Biochemist: What surface does this minibinder cover on its target, a threonine transporter from Alphaproteobacteria?

The target sequence is MTPASASPRREGRIFNSPLEHGLRMLFILNANEGRSADLQRLVSFDYLLVHSGDADGPESLHPAVPFRGGELLVKREALSMGLDRMFSRELIDKRFDHSGITYASNALTAAFLALLASDYARQLAIRARWTIATFGELDDRALDDFMSERIGKWGAEFNRVGSLEKLVL

The starting binder is DDEEKKEFFKNFKKLLAYLEKHGSDMYEALKDLFEKYKDIYKKNSGELSIEDLEKGLIKVLLE

Folding the sequences together gives this model.
């Protein structure tokens, strides 16, 4: 591992598996201090964690992509699989409430994360704490509106460069 | 460094105590890893970096 460049690693994309998504969710759920969140909310938090610079947070861990809406769609399945992996290892709780299935940290979440002292783990923890401190009190509608506005803005700019929308009267 | 590794082992013991108390299926595999790491560290404390210890833990627990 060569941390000198501070750039995202290409090996990270190759190994950006459900396992990697699950690991990031441990940091998010731990920062959320046992409060539950459903898959949609966690997709938004994961995006903000790795693209924190898009929302005026710490420097982003992942490079900017031209179609951020597409990134969110692709990540949904991997995140769901990662959450199931963490649950099967007892590292998080799965709950059922009025809104459906939700996820939350437990005591093992914190105990496991305490063992992760690498620079990368520290950077994940910082951004997870920032994500929850900034967006954790938003209800689901407010969070979804924020994400839609930001993703729509970036998507609209991308479409205007290379789309047929300019042919519309 | 050696202080980070000592902290790692201290926290690993706490994790093992928790897993044992709650009858976790992961207890035996992680106990075996802990003993392996202790033996390597005693023979050559510099052989495994903190990143190596962390990677092995993630592999055993999450894979």
């Amino acid at each position: 591992m060569t941390p000198a460049s501070a750039s995202p690693r290409r090996e990270g994309r190759i190994f950006n598996s459900p396992l990697e998504h699950g690991l990031r969710m441990l940091f998010i759920l731990n920062a959320n201090e046992g409060r539950s969140a459903d898959l949609q909310r966690l997709v938004s938090f994961d995006y903000l964690l790795v693209h924190s610079g898009d929302a005026d947070g710490p420097e982003s861990l992942h490079p900017a992509v031209p179609f951020r809406g597409g990134e969110l769609l692709v990540k949904r399945e991997a995140l769901s699989m990662g959450l199931d992996r963490m649950f099967s290892r007892e590292l998080i709780d799965k709950r059922f409430d009025h809104s459906g299935i939700t996820y939350a940290s437990n005591a093992l979440t914190a105990a496991f994360l305490a063992l992760l002292a690498s620079d990368y783990a520290r950077q994940l923890a910082i951004r997870a704490r920032w994500t929850i401190a900034t967006f954790g009190e938003l209800d689901d509608r407010a969070l979804d509106d924020f994400m839609s506005e930001r993703i729509g803005k970036w998507g609209a700019e991308f479409n205007r460069v290379g789309s047929l929308e300019k042919l519309v009267l | 460094d050696d202080e980070e590794k000592k902290e790692f082992f201290k926290n690993f013991k706490k994790l093992l105590a928790y897993l044992e108390k709650h009858g976790s299926d992961m207890y035996e595999a992680l106990k075996d890893l802990f003993e392996k790491y202790k033996d390597i560290y005693k023979k050559n404390s510099g052989e495994l970096s903190i990143e190596d210890l962390e990677k092995g833990l993630i592999k055993v627990l999450l894979e």

Structural biologist: A mostly helical patch of leucines, alanines, methionine and phenylalanine, bordered by arginines and loops. The binder meets it mainly with its first and third helices. Every structure and binding outcome here is computed, and none is measured.

Biochemist: What does p.Glu54Ile + p.Glu63Phe do to the binder?

Structural biologist: Glu54 touches target Leu116 and hydrogen-bonds to Ala117 and Ser118, while Glu63 touches target Leu19. The mutant is expected to be a weaker binder. It has no reliable placement, so contacts cannot say which edit matters.

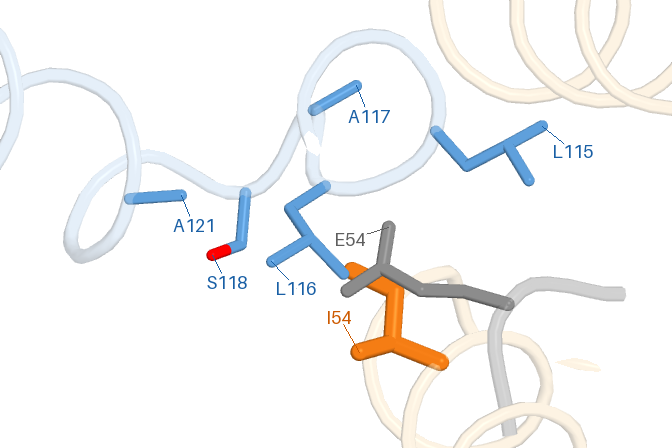
Binder edit p.Glu54Ile, with the old side chain gray, the new one orange, and target residues including Leu116, Ala117 and Ser118 blue. The close-ups each come from a single predicted structure, whose polar contacts are dashed; the text follows the consensus of the predictions, so the two can differ.

Biochemist: And p.Ile58Lys?

Structural biologist: Ile58, in the third helix, rests against target Leu116. A weaker binder is expected. The pose is uncertain, but a charge probably suits this nonpolar spot poorly.

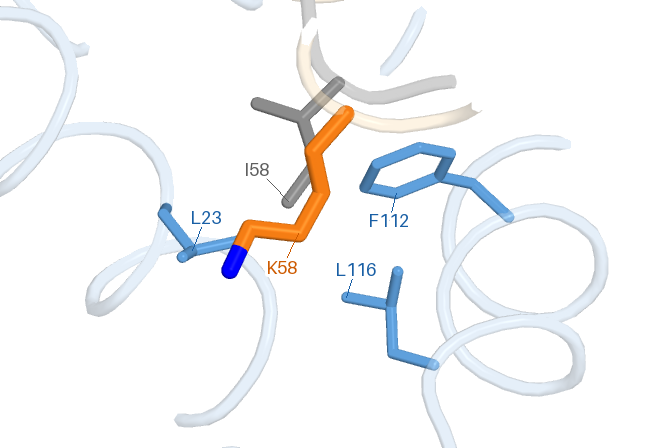
Edit p.Ile58Lys with target Leu23, Phe112 and Leu116.

Biochemist: What about p.Leu61Asp + p.Leu62Phe?

Structural biologist: Leu61 contacts target Leu91 and Phe112, and Leu62 contacts target Leu19 and Met86. Their backbones hydrogen-bond to target Arg89 and Arg85, respectively. This mutant is expected to be a much weaker binder. No dependable pose emerges; burying aspartate may be costly, though neither edit is isolated.

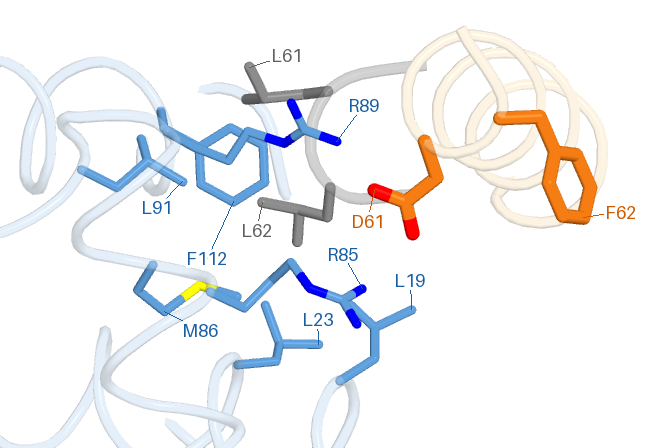
Edits p.Leu61Asp + p.Leu62Phe laid onto the earlier pose, with target Leu19, Met86, Leu91 and Phe112.

Biochemist: How does p.Glu51Tyr + p.Ile58Val fare?

Structural biologist: Glu51 meets target Ser118, and Ile58 meets target Leu116. The prediction is a weaker binder. Tyrosine keeps its contact, but the shorter valine hardly reaches Leu116, which may explain the loss.

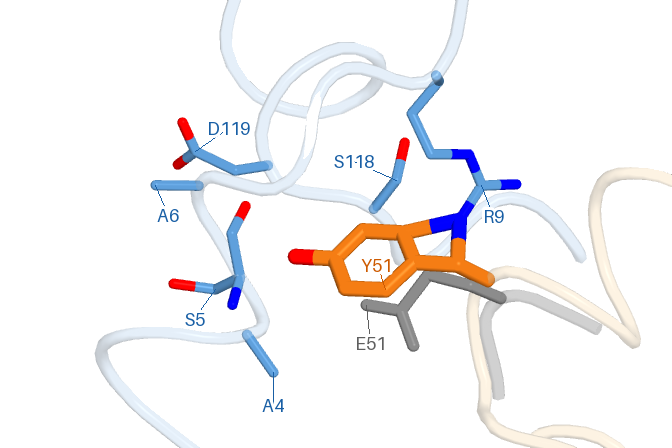
Edit p.Glu51Tyr with target Arg9, Ser118 and Asp119.

Biochemist: And p.Leu57Phe?

Structural biologist: Leu57 lies against target Phe112 and Leu115. The mutant is expected to be a weaker binder. The ring keeps both contacts and adds target Leu116, so contacts don't explain it; perhaps it crowds the site.

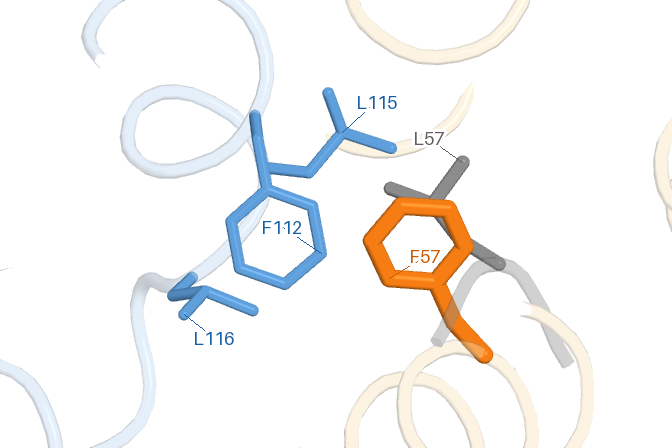
Edit p.Leu57Phe with target Phe112, Leu115 and Leu116.

Biochemist: What happens with p.Glu54Arg?

Structural biologist: Glu54 hydrogen-bonds to the target's Ala117 and Ser118 loop. Predicted binding is about the same. Arginine touches both without those bonds, suggesting that another long, polar side chain can serve. The start remains the best design so far.

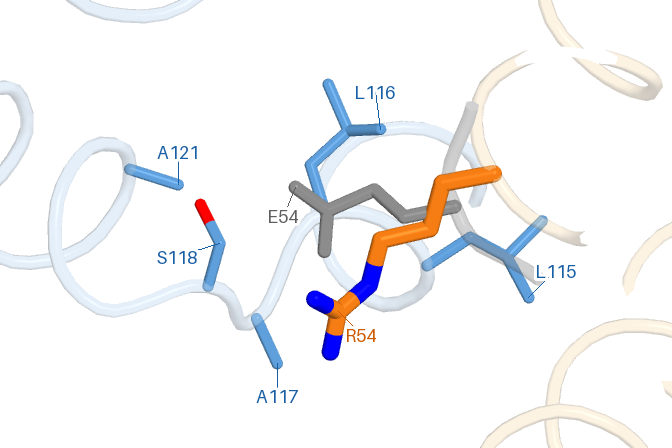
Edit p.Glu54Arg with target Leu116, Ala117 and Ser118.

Biochemist: And p.Leu19Ile + p.Ile58His?

Structural biologist: The binder's Leu19, in the first helix, touches target Leu108, and Ile58 touches target Leu116. A much weaker binder is expected. Its placement is unresolved. Polar histidine may fit poorly, but either edit could contribute.

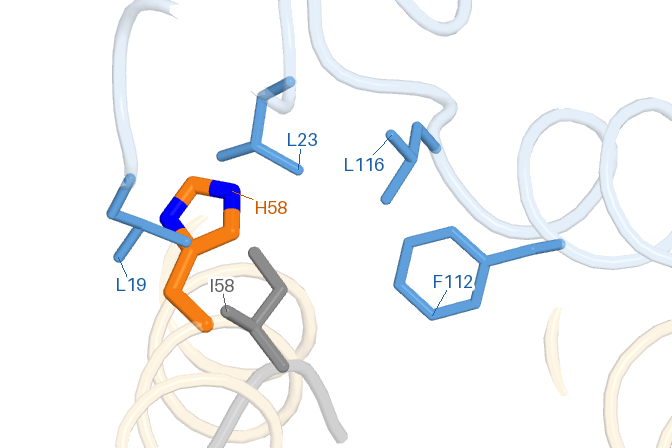
Edit p.Ile58His with target Leu19, Leu23, Phe112 and Leu116.

Biochemist: What about p.Leu62Asp?

Structural biologist: Leu62, ending the third helix, touches target Leu19 and Met86, with a backbone bond to Arg85. The mutant is expected to be a stronger binder and becomes the best design so far. Aspartate keeps only the Leu19 contact, while binder Met26, Ile50 and Leu61 gain target Leu91, Ala117 and Met86, respectively. The binder may settle differently, with the negative charge suiting the nearby target arginines.

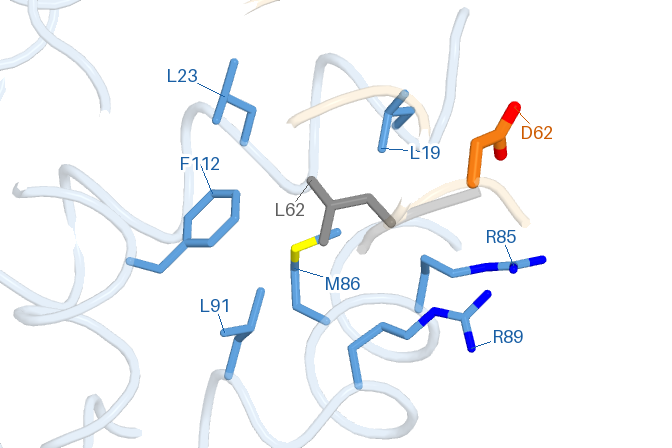
Edit p.Leu62Asp with target Leu19, Arg85, Met86 and Arg89.

Biochemist: With Asp62 carried forward, what does p.Glu63Val do?

Structural biologist: The terminal Glu63 now hydrogen-bonds through its backbone to target Arg89. Expected binding is essentially unchanged. Valine retains that bond, which presumably needs no particular side chain. The edit is not kept.

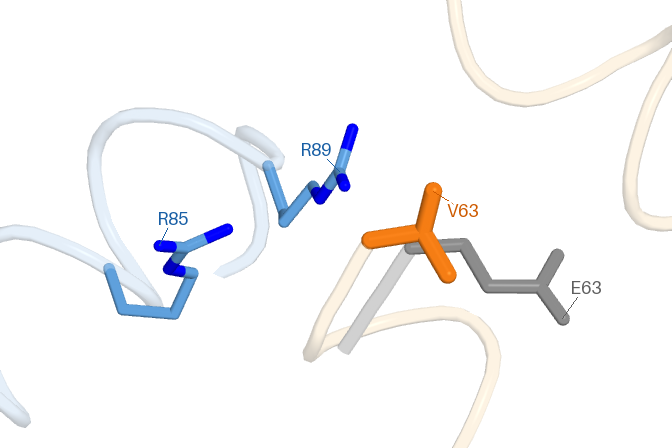
Edit p.Glu63Val with target Arg85 and Arg89.

Biochemist: And p.Phe8Met + p.Lys55Asp?

Structural biologist: Phe8, in the first helix, leans on target Leu115; Lys55 has no lasting target contact. A comparable binder is expected, and neither edit is retained. Methionine only grazes Leu115, so the full ring contact may be dispensable.

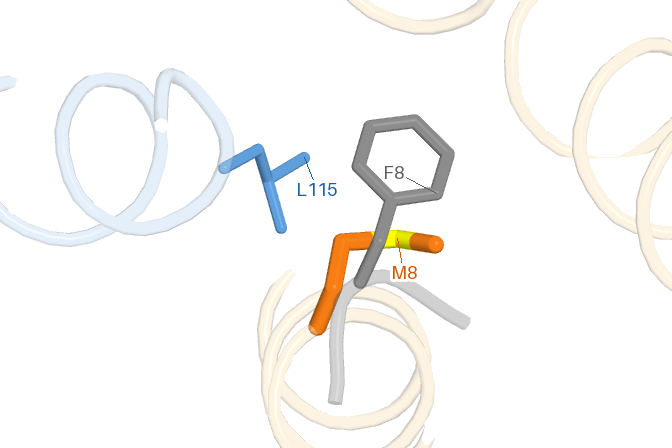
Edit p.Phe8Met with target Leu115.

Biochemist: How about p.Val60Tyr + p.Glu63Asn?

Structural biologist: Val60 just brushes target Arg89, to which Glu63's backbone bonds. This is expected to be a weaker binder. Both interactions persist, but binder Met26 and Ile50 lose target Leu91 and Ala117, hinting at a wider shift.

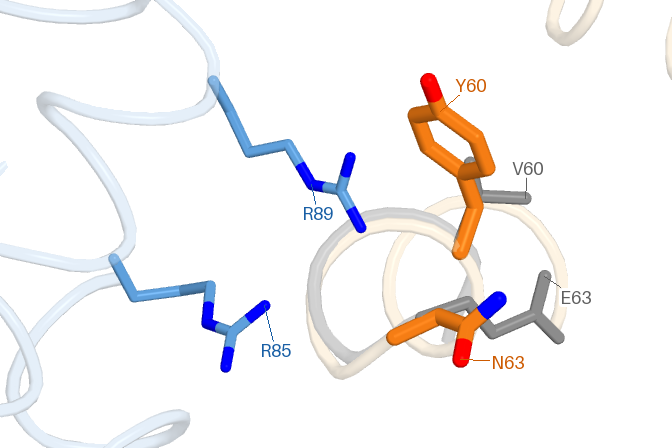
Edits p.Val60Tyr + p.Glu63Asn with target Arg85 and Arg89.

Biochemist: And p.Leu15Met + p.Met26Asp?

Structural biologist: Leu15 touches target Ala111 and Leu115; Met26, in the second helix, touches target Arg89 and Leu91. The prediction is a much weaker binder. Met15 adds target Leu108 and Phe112, while Asp26 forms a salt bridge with Arg89 but leaves Leu91. Lost nonpolar packing may outweigh those gains, though the edits aren't separated.

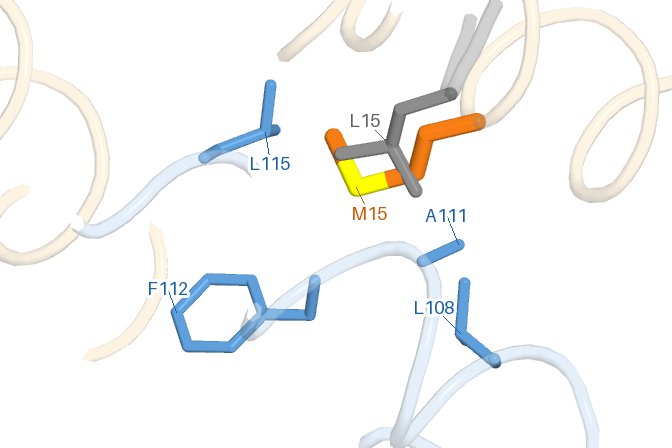
Edit p.Leu15Met with target Leu108, Ala111, Phe112 and Leu115.

Biochemist: What does p.Val60Ile do?

Structural biologist: Val60 scarcely reaches target Arg89. Binding is predicted to stay level, so valine remains. Isoleucine's contact is just as marginal, probably because this position is peripheral.

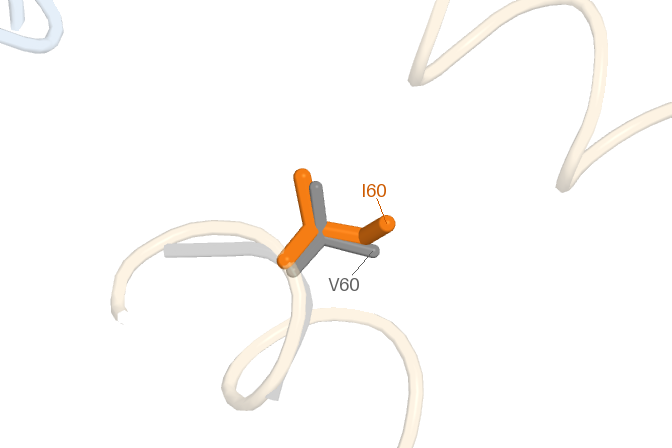
Edit p.Val60Ile, with no target residue near enough to draw.

Biochemist: And p.Leu61Phe?

Structural biologist: Leu61 sits among target Met86, Arg89, Leu91 and Phe112. The mutant is expected to be a much weaker binder. Phenylalanine loses Met86, and binder Met26 loses target Leu91. The ring is probably the wrong shape for this hollow.

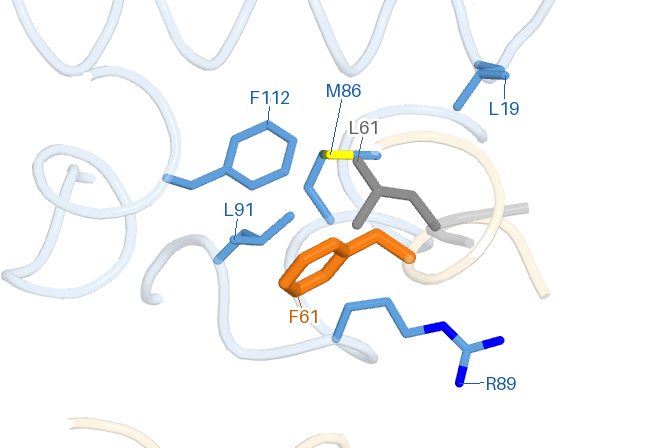
Edit p.Leu61Phe with target Met86, Arg89, Leu91 and Phe112.

Biochemist: What about p.Leu15Ala?

Structural biologist: Leu15 spans target Ala111 and Leu115. A weaker binder is expected. Alanine reaches only Leu115, likely leaving a gap against the target helix.

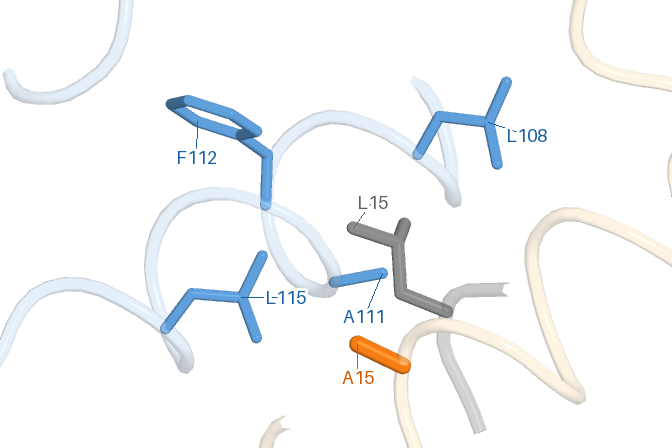
Edit p.Leu15Ala with target Leu108, Ala111, Phe112 and Leu115.

Biochemist: And p.Ser24Val + p.Lys43Ala?

Structural biologist: Ser24, in a loop, skims target Glu90; Lys43, in the second helix, makes no persistent contact. The mutant is expected to be a stronger binder, and both edits join the best design so far. Valine rests against Glu90, and binder Ile58 gains target Leu23. Fuller loop packing may help, as may alanine's preference for helices.

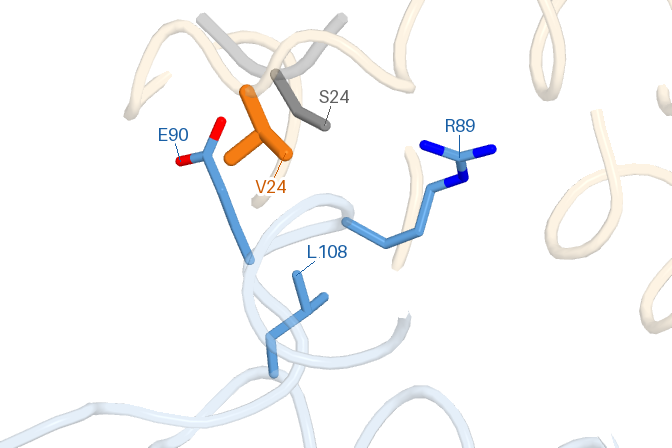
Edit p.Ser24Val with target Arg89, Glu90 and Leu108.

Biochemist: From there, what does p.Met26Gln + p.Ile50Leu do?

Structural biologist: Met26 contacts target Arg89 and Leu91, and Ile50 contacts target Ala117. A much weaker binder is predicted. There is no trustworthy pose. A polar residue at 26 is again a suspect, but again has a partner edit.

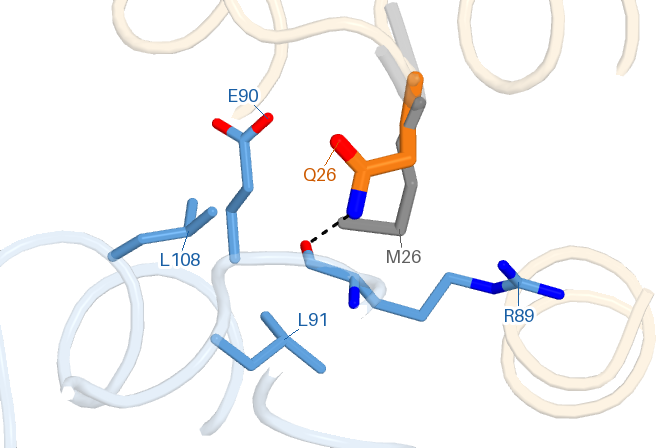
Edit p.Met26Gln with target Arg89, Glu90 and Leu91.

Biochemist: And p.Tyr18Leu + p.Leu19Met?

Structural biologist: Both binder residues touch target Leu108, and Tyr18 also meets target Ala107. This is expected to be a stronger binder, so both edits carry forward. Leu18 keeps Leu108, while Met19 only brushes target Leu91 and Leu108. Binder Asn11 and Leu15 gain packing against target Ala114 and Phe112, although binder Leu57 loses Phe112. The first helix may sit more snugly.

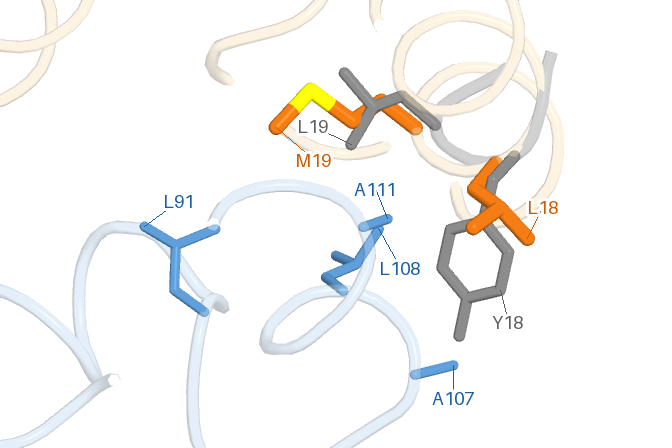
Edits p.Tyr18Leu + p.Leu19Met with target Leu91, Ala107, Leu108 and Ala111.

Biochemist: What about p.Phe8Met + p.Glu54Val?

Structural biologist: Phe8 touches target Leu115, and Glu54 bonds to target Ala117 and Ser118. The mutant is expected to be a much weaker binder. It cannot be placed reliably. Since Met8 is tolerated in an earlier pair, the likelier cause is valine, short and nonpolar beside the loop's polar groups.

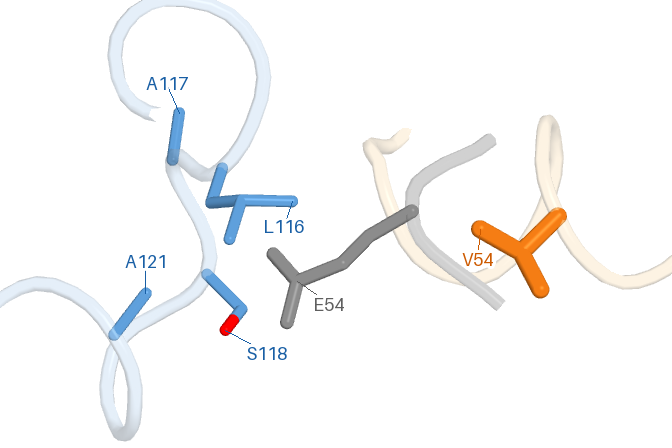
Edit p.Glu54Val laid onto the earlier pose, with target Leu116, Ala117 and Ser118.

Biochemist: Which design is best overall?

Structural biologist: The one carrying p.Tyr18Leu + p.Leu19Met + p.Ser24Val + p.Lys43Ala + p.Leu62Asp: DDEEKKEFFKNFKKLLALMEKHGVDMYEALKDLFEKYKDIYKANSGELSIEDLEKGLIKVLDE

It is expected to be a much stronger binder than the start. Its confidently modelled interface includes salt bridges from binder Glu4, Asp62 and Glu63 to target Arg122, Arg85 and Arg89, respectively.

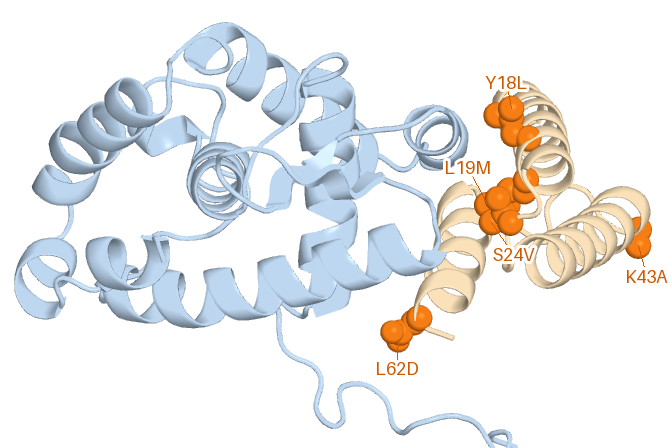
The final complex, with the target pale blue, the binder pale orange, and side chains that differ from the start as orange spheres.

Biochemist: So what does this target want from a binder?

Structural biologist: The predictions favor closely fitted aliphatic side chains on its nonpolar patch: binder Leu15 against target Ala111 and Phe112, Leu57 against target Leu115, Ile58 against target Leu19 and Leu23, and Leu61 among target Met86, Leu91 and Phe112. At the rim, they favor aspartate at binder position 62 near the arginines, and a long polar residue at 54. Paired edits also suggest binder Leu18, Met19, Val24 and Met26.

They disfavor phenylalanine at 57 or 61, lysine at 58 and alanine at 15. Less certainly, they argue against polar residues at 26 and branched nonpolar ones at 54. An extra contact or salt bridge does not by itself mean stronger predicted binding.